What shapes a minibinder's predicted grip on CsoR

The target is the copper-sensing transcriptional repressor CsoR from Lactobacillales.

Target sequence: MKTDKKDILNRLKRAEGQLRGIQKMINEEQECIDIVTQLTAVRSSINRTIGIVIANKINQVIEEPVQDPELQEEKLAKVIEMIIKK

Starting binder sequence: SRRRRRRLRRRLYLFISAHHDLHQFLRENFGDDELIDKFSDELLEWFIENVEKFEDNEEFIENFKKFFRELFEKNDLDEDSLEEFLEKVFNN

Predicted starting complex, target first:
Amino acid sequence: MKTDKKDILNRLKRAEGQLRGIQKMINEEQECIDIVTQLTAVRSSINRTIGIVIANKINQVIEEPVQDPELQEEKLAKVIEMIIKK
Amino acid sequence: SRRRRRRLRRRLYLFISAHHDLHQFLRENFGDDELIDKFSDELLEWFIENVEKFEDNEEFIENFKKFFRELFEKNDLDEDSLEEFLEKVFNN
Repeated sequence: MKTDKKDILNRLKRAEGQLRGIQKMINEEQECIDIVTQLTAVRSSINRTIGIVIANKINQVIEEPVQDPELQEEKLAKVIEMIIKK
Repeated sequence: SRRRRRRLRRRLYLFISAHHDLHQFLRENFGDDELIDKFSDELLEWFIENVEKFEDNEEFIENFKKFFRELFEKNDLDEDSLEEFLEKVFNN
């Protein structure tokens, strides 16, 4: 739990730095293909971060099962919505 | 779409069952909490990355089995243990 928060924050800090680098590339009028490549790398990094957030939620569902089948289905449906939104 | 949700629901249930079986298998055969945590983390990462990668459910299952083969091989777990585990998870 604490380790996951630190990992998430570190990933966001790295992405922030990457975005600043892209701003510099744009100001320097670097080639569009190079800018798209770097934007794609940031998008991929954010996607992995989203995956970690979803993974933490799935792990909570596994470790804290609810005996009521309807409530358990509702928790799983929320996980499915997070995956869809990813 | 309802088909997408149904597919995801099926795969999530399979994942939860596989996660439980993996945890139990490793506890019974090794009793090594660090190994269990490592495998659990790798399985969870794989699932998130791959849950929507395949339209065909048979293709998803085959790639899920491939993940376990690579995981066991990478950590020097033997073929007999792998086949026993895969039979439990995927063939009931």

All structures and binding changes here are computed predictions, not measurements.

Are Ile48→Leu and Glu52→Ala predicted to be favourable for binding? The binder's Ile48 rests against target Gly51, Ile54, Ala55 and Lys86, and its Glu52 against Ile83.

Result: Unfavourable, the model predicts. Leu48 keeps only Ile54 and Ala55, while Ala52 and binder Leu8 lose touch with Ile83. Thinner packing probably explains the drop, so the starting binder remains the working design.

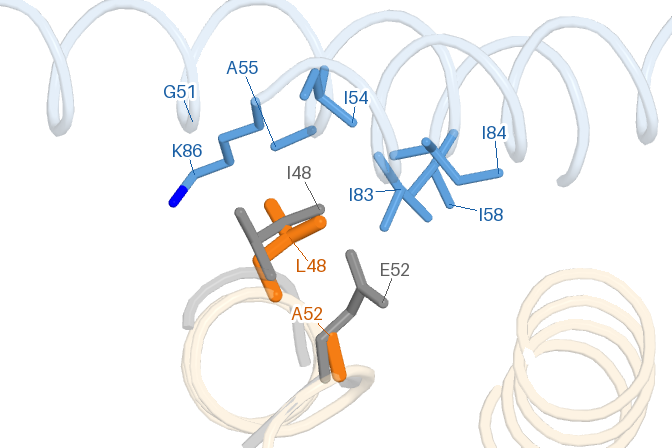
Ile48→Leu and Glu52→Ala near target Ile54, Ala55 and Ile83, with old side chains gray, new ones orange and target residues blue. Dashes in these pictures mark polar contacts in a single prediction; a bond that most other predictions lack is treated as absent in the text.

Is the Arg4→Glu, Glu52→Leu variant predicted to bind more tightly or more loosely? Arg4, on the binder's first helix, lies against target Ile84, and Glu52, in a loop, against Ile83.

Result: Far more loosely, by prediction, with no reliable binding position. Glu4 may be repelled by the target's nearby Glu81, though either substitution could be responsible.

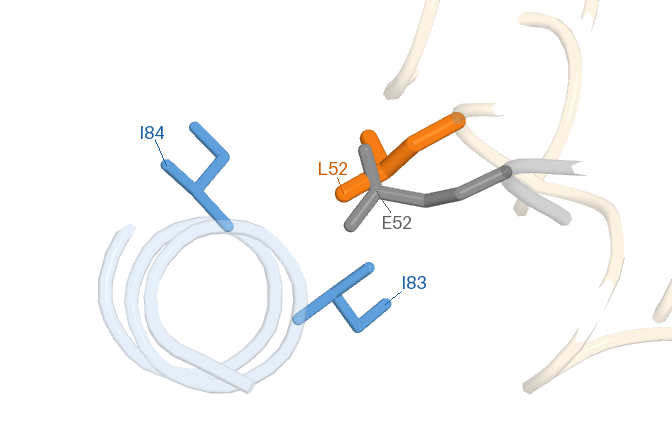
Glu52→Leu beside target Ile83 and Ile84.

If we swap in His20→Arg, is the binder expected to hold on any differently? His20, on the first helix, has no lasting contact with the target.

Result: Yes, it is predicted to hold on better, and this becomes the working design. Arg20 makes no lasting contact in this model either, so the contacts leave the gain unexplained.

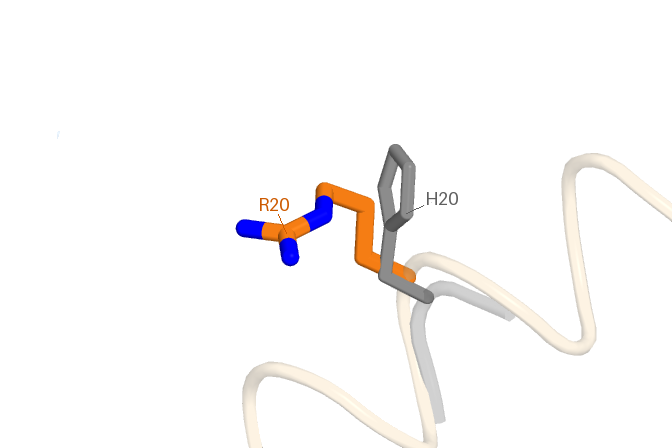
His20→Arg, with no target residue close enough to draw.

How does Phe15→Tyr affect modelled recognition of the target? The binder's Phe15 sits against target Ile58 and Ile62.

Result: Predicted recognition suffers. Tyr15 touches the same isoleucines. Elsewhere, binder Glu45 gains a salt bridge to target Arg48, and binder Ile48 loses Lys86. The added hydroxyl may be a poor match for such a greasy surface.

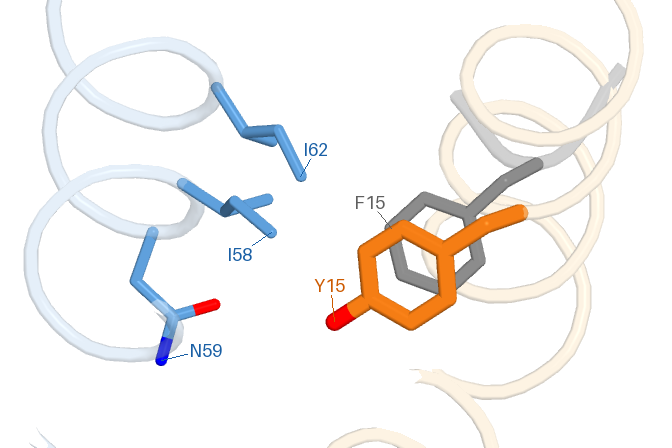
Phe15→Tyr beside target Ile58, Asn59 and Ile62.

Do Arg4→Leu and Asp37→Glu push computed affinity up or down? Arg4 leans on target Ile84, while Asp37, on the binder's second helix, has no regular partner.

Result: Neither, the prediction suggests, so the working design stays. Leu4 still meets Ile84, implying that a hydrocarbon chain is enough here, and Glu37 stays free. Binder Val51 gains Ile83 and Glu52 forms a salt bridge with Lys86, perhaps offsetting Leu8's loss of Ile83 and Arg9's loss of Ile80.

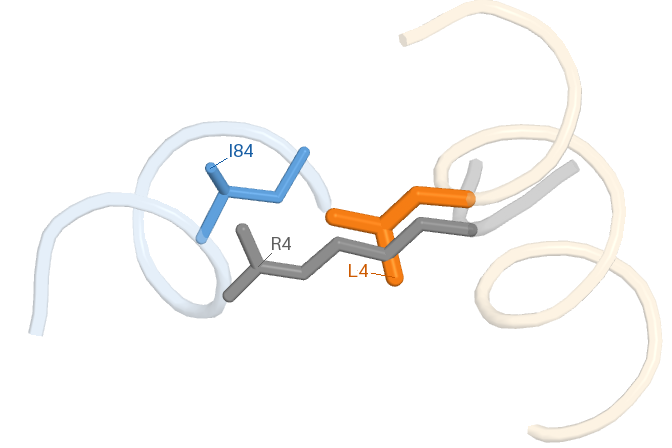
Arg4→Leu beside target Ile84.

Are Arg9→Glu and Phe47→Pro favourable or unfavourable? Arg9 forms a salt bridge with target Glu73 and touches Ile80, while Phe47, on the second helix, covers Ile58.

Result: Strongly unfavourable in the model, which cannot place the binder with confidence. Both are plausible culprits: Glu9 brings negative charge near Glu73, and proline removes an aromatic ring while tending to break helices.

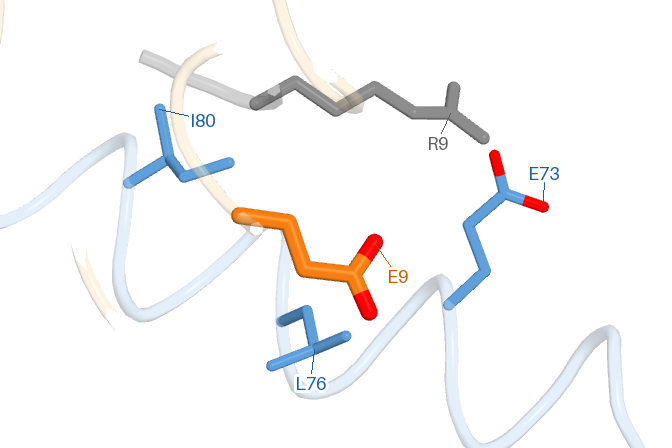
Arg9→Glu near target Glu73, Leu76 and Ile80.

Is predicted binding tighter or looser with His19→Leu and Phe68→Met? His19 touches target Ile62, and Phe68, on the binder's third helix, makes no consistent target contact.

Result: Tighter, as modelled, and both substitutions join the working design. Leu19 keeps Ile62, and Met68 stays off the target. Binder Arg20 now hydrogen-bonds to the backbone of Val61 and Ile62, Leu12 trades Ile80 for Ile58, and Glu52 leaves Ile83. Leucine plausibly suits Ile62 better than polar histidine does, but Met68 may contribute indirectly.

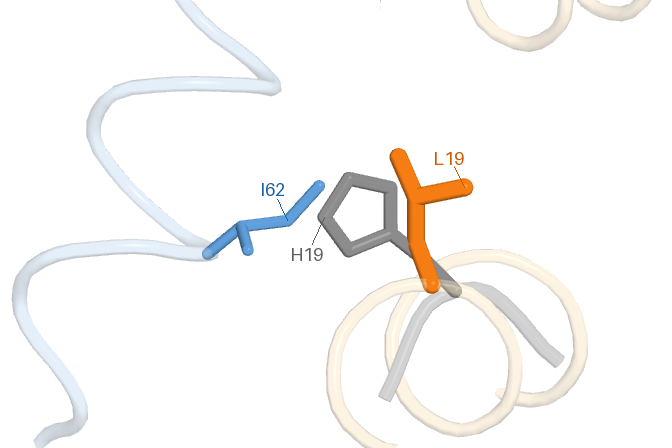
His19→Leu beside target Ile62.

Do Arg5→Ala and Glu45→Lys change the binder's modelled hold? Arg5 makes a salt bridge with target Glu81 and rests on Ile84, while Glu45 has no stable partner.

Result: Yes, the predicted hold is much weaker, and the binding position becomes uncertain. Alanine cannot supply Arg5's charge or reach, and Lys45 might be repelled by target Arg48.

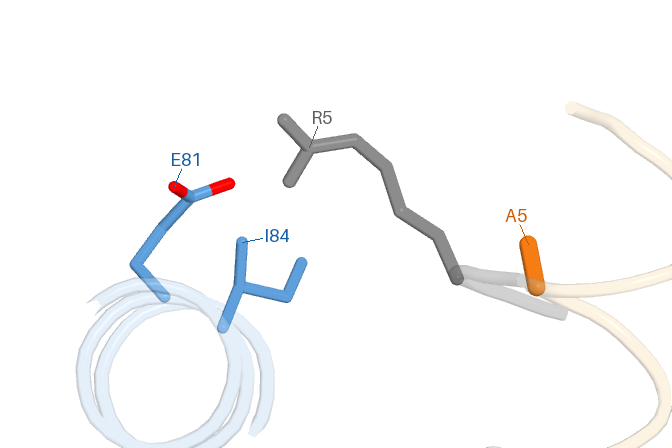
Arg5→Ala, overlaid on the working design's pose, near target Glu81 and Ile84.

What are Leu19→Gln and Asp37→Glu expected to do to recognition? Leu19 sits on target Ile62, and Asp37 has no lasting target contact.

Result: Computed recognition suffers badly, leaving no trustworthy pose. Asp37→Glu appeared earlier in a neutral variant, so suspicion falls on Gln19, whose flexible, polar side chain may cover Ile62 less well than leucine or a histidine ring.

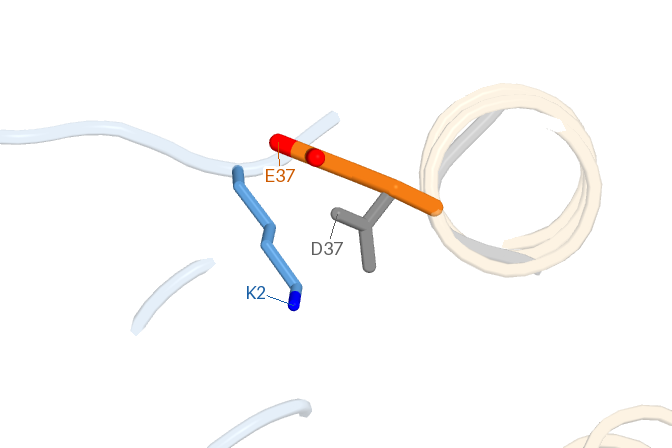
Asp37→Glu, overlaid on the working design's pose, near target Lys2.

Does computed affinity rise or fall with Arg20→Gln and Val51→Ile? Arg20 hydrogen-bonds to the backbone of target Val61 and Ile62 and lies against Ile62 and Pro65. Val51, in a binder loop, only grazes Ile83.

Result: Predicted affinity falls steeply, and no convincing complex emerges. Glutamine, shorter and uncharged like the original histidine, may not reach the backbone at the end of the target helix. Crowding by Ile51 is also possible.

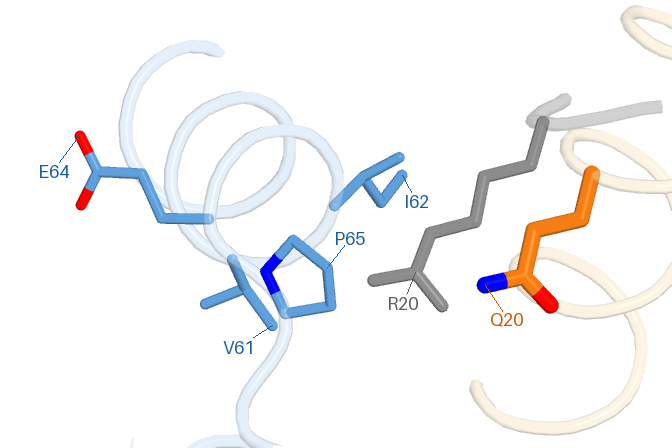
Arg20→Gln near target Val61, Ile62, Glu64 and Pro65.

Are Leu12→Val and Glu45→Ala expected to favour binding? Leu12 nestles among target Ile58, Leu76 and Val79, while Glu45 has no regular contact.

Result: No, they are predicted to be very unfavourable, with no dependable pose. Valine is shorter and less suited to helices, so it may leave a gap where two target helices meet. Ala45's share is unknown.

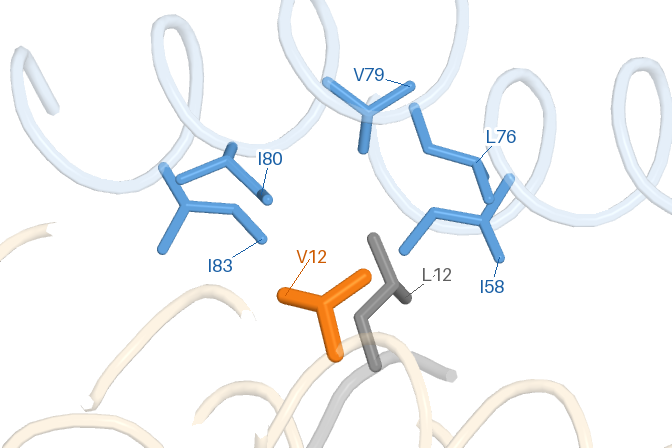
Leu12→Val among target Ile58, Leu76, Val79, Ile80 and Ile83.

Is the Ile16→Ala, Asp41→Asn variant predicted to bind more tightly or more loosely? The binder's Ile16 touches target Ile62, and its Asp41 touches Met1.

Result: Much more loosely, the model suggests, and it settles on no clear arrangement. Alanine probably uncovers part of the hydrophobic patch, although losing Asp41's charge may matter too.

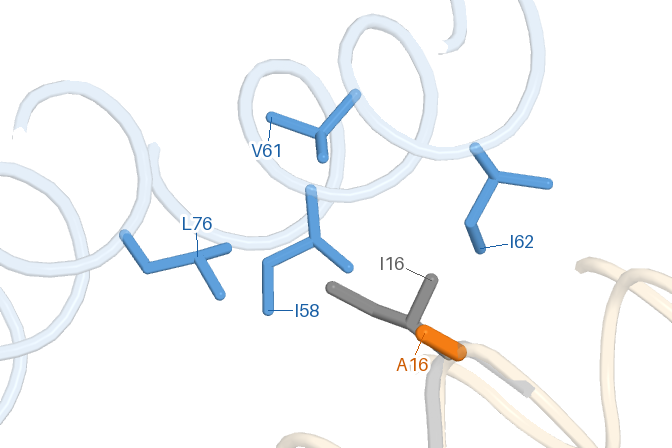
Ile16→Ala, overlaid on the working design's pose, near target Ile58, Val61, Ile62 and Leu76.

With Asp37→Lys and Leu44→Met swapped in, is the predicted hold any different? Asp37 has no stable target partner, while Leu44 fits against target Ala55, Ile58 and Asn59.

Result: Yes, the binder is expected to lose much of its hold, and its placement is unreliable. Flexible methionine may fill this spot less snugly, or Lys37 may be repelled by target Lys2.

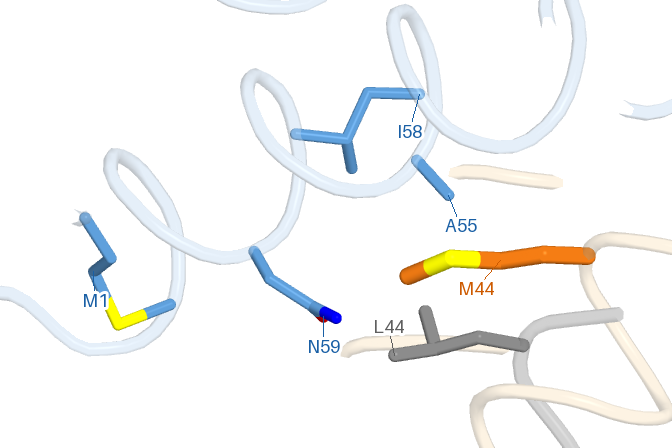
Leu44→Met near target Met1, Ala55, Ile58 and Asn59.

How do His23→Phe and Glu45→Arg affect modelled recognition? His23 just brushes target Ile62, and Glu45 makes no lasting contact.

Result: Predicted recognition suffers greatly. Phe23 settles against Ile62, binder Leu12 regains Ile80, and Arg45 finds no partner, so the contacts do not explain the loss. Lysine, alanine and arginine at position 45 all appear in much poorer variants. That hints that its negative charge helps near target Arg48, though it is never changed alone.

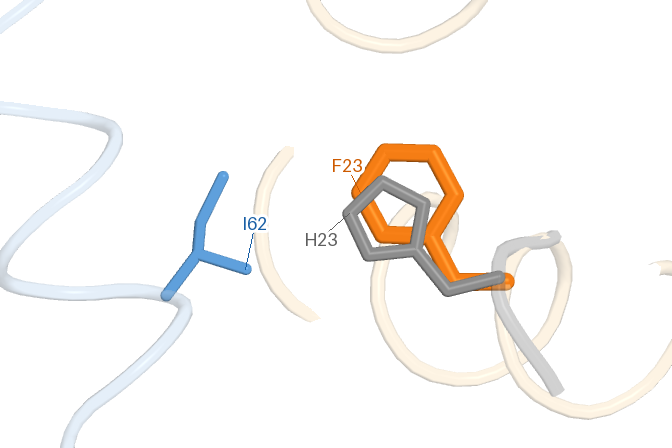
His23→Phe beside target Ile62.

Which way do Tyr13→Lys and Lys65→Ser move computed affinity? Tyr13 hydrogen-bonds to target Glu73 and lies against Leu76, while Lys65, on the third helix, has no consistent target contact.

Result: Up, by prediction, and both enter the working design. Lys13 forms a salt bridge with Glu73 and keeps Leu76, while Ser65 stays off the target. Lysine's charged tip and hydrocarbon stem seem well matched to this pair, although Ser65 could share the credit.

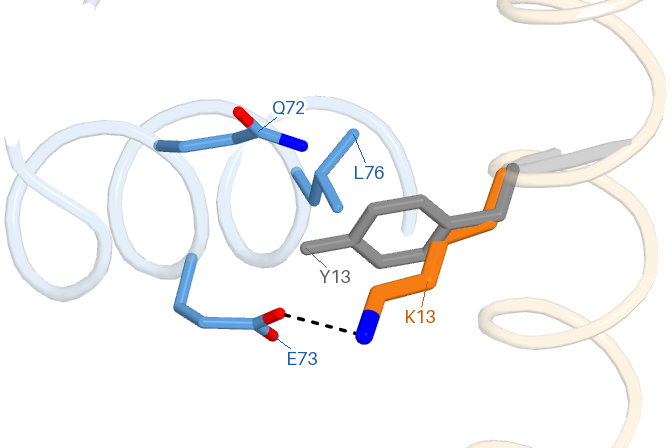
Tyr13→Lys near target Gln72, Glu73 and Leu76.

Are Leu8→Ala and Arg10→Glu good or bad for predicted binding? Leu8 spans target Ile80, Ile83 and Ile84, and its helix neighbour Arg10 has no regular target partner.

Result: Bad, according to the model. Ala8 reaches only Ile80, and Glu10 stays free. Binder Arg5, Arg9 and Leu12 gain packing against Glu81, Ala77 and Ile80 respectively, but Phe15 loses Ile58 and Leu44 loses Asn59. Alanine is probably too small to cover the isoleucine cluster.

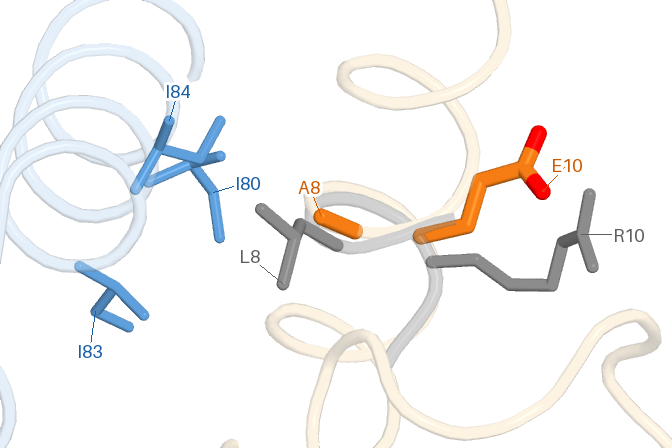
Leu8→Ala and Arg10→Glu, with target Ile80, Ile83 and Ile84.

Is Asp80→Glu expected to tighten or loosen binding? Asp80, on the binder's fourth helix, makes no lasting contact with the target.

Result: Neither; predicted binding is about the same, and the working design is unchanged. The new glutamate keeps the charge and also stays clear of the target, which likely explains the indifference.

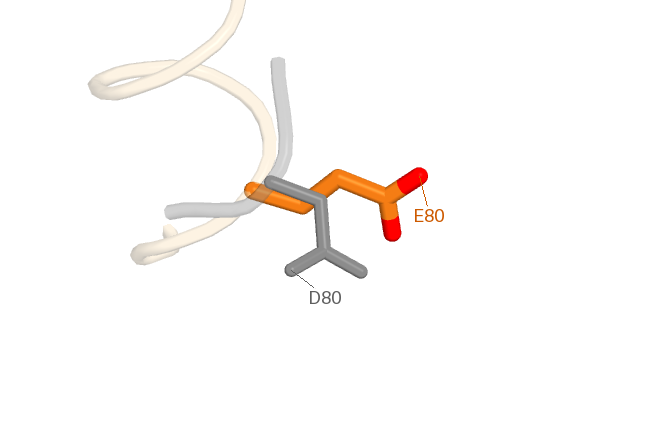
Asp80→Glu, with no target residue close enough to draw.

The best design overall carries Tyr13→Lys, His19→Leu, His20→Arg, Lys65→Ser and Phe68→Met. It is predicted to bind far better than the starting binder, through a confidently modelled interface.

Final binder sequence: SRRRRRRLRRRLKLFISALRDLHQFLRENFGDDELIDKFSDELLEWFIENVEKFEDNEEFIENFSKFMRELFEKNDLDEDSLEEFLEKVFNN

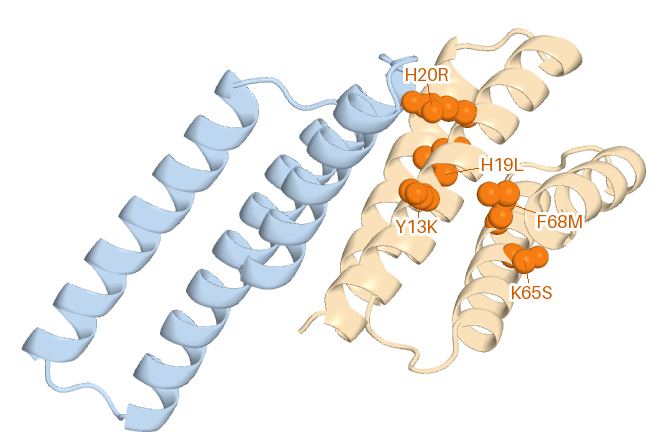
The final complex, with the target pale blue, the binder pale orange and side chains that differ from the start as orange spheres.

On CsoR, the predictions favour broad hydrophobic coverage by the binder's first two helices. Leu8 covers target Ile80, Ile83 and Ile84, and Leu12 reaches Ile58, Leu76 and Val79. Phe15, Ile16 and Leu19 cover Ile58, Val61 and Ile62, while Leu44, Phe47 and Ile48 line the stretch from Ile54 to Asn59.

Around that patch, they favour long, positive binder side chains: Arg5 for target Glu81, Lys13 for Glu73, Arg9 along Ile80, and Arg20 for the backbone of Val61 and Ile62. Position 4 appears to accept arginine or leucine.

The models argue against shrinking the hydrophobic residues, adding polar groups at 15 or 19, putting acids at 4 or 9, placing proline in a contacting helix, or removing Glu45. Most of these cautions come from paired substitutions, so the blame on any single position remains an inference.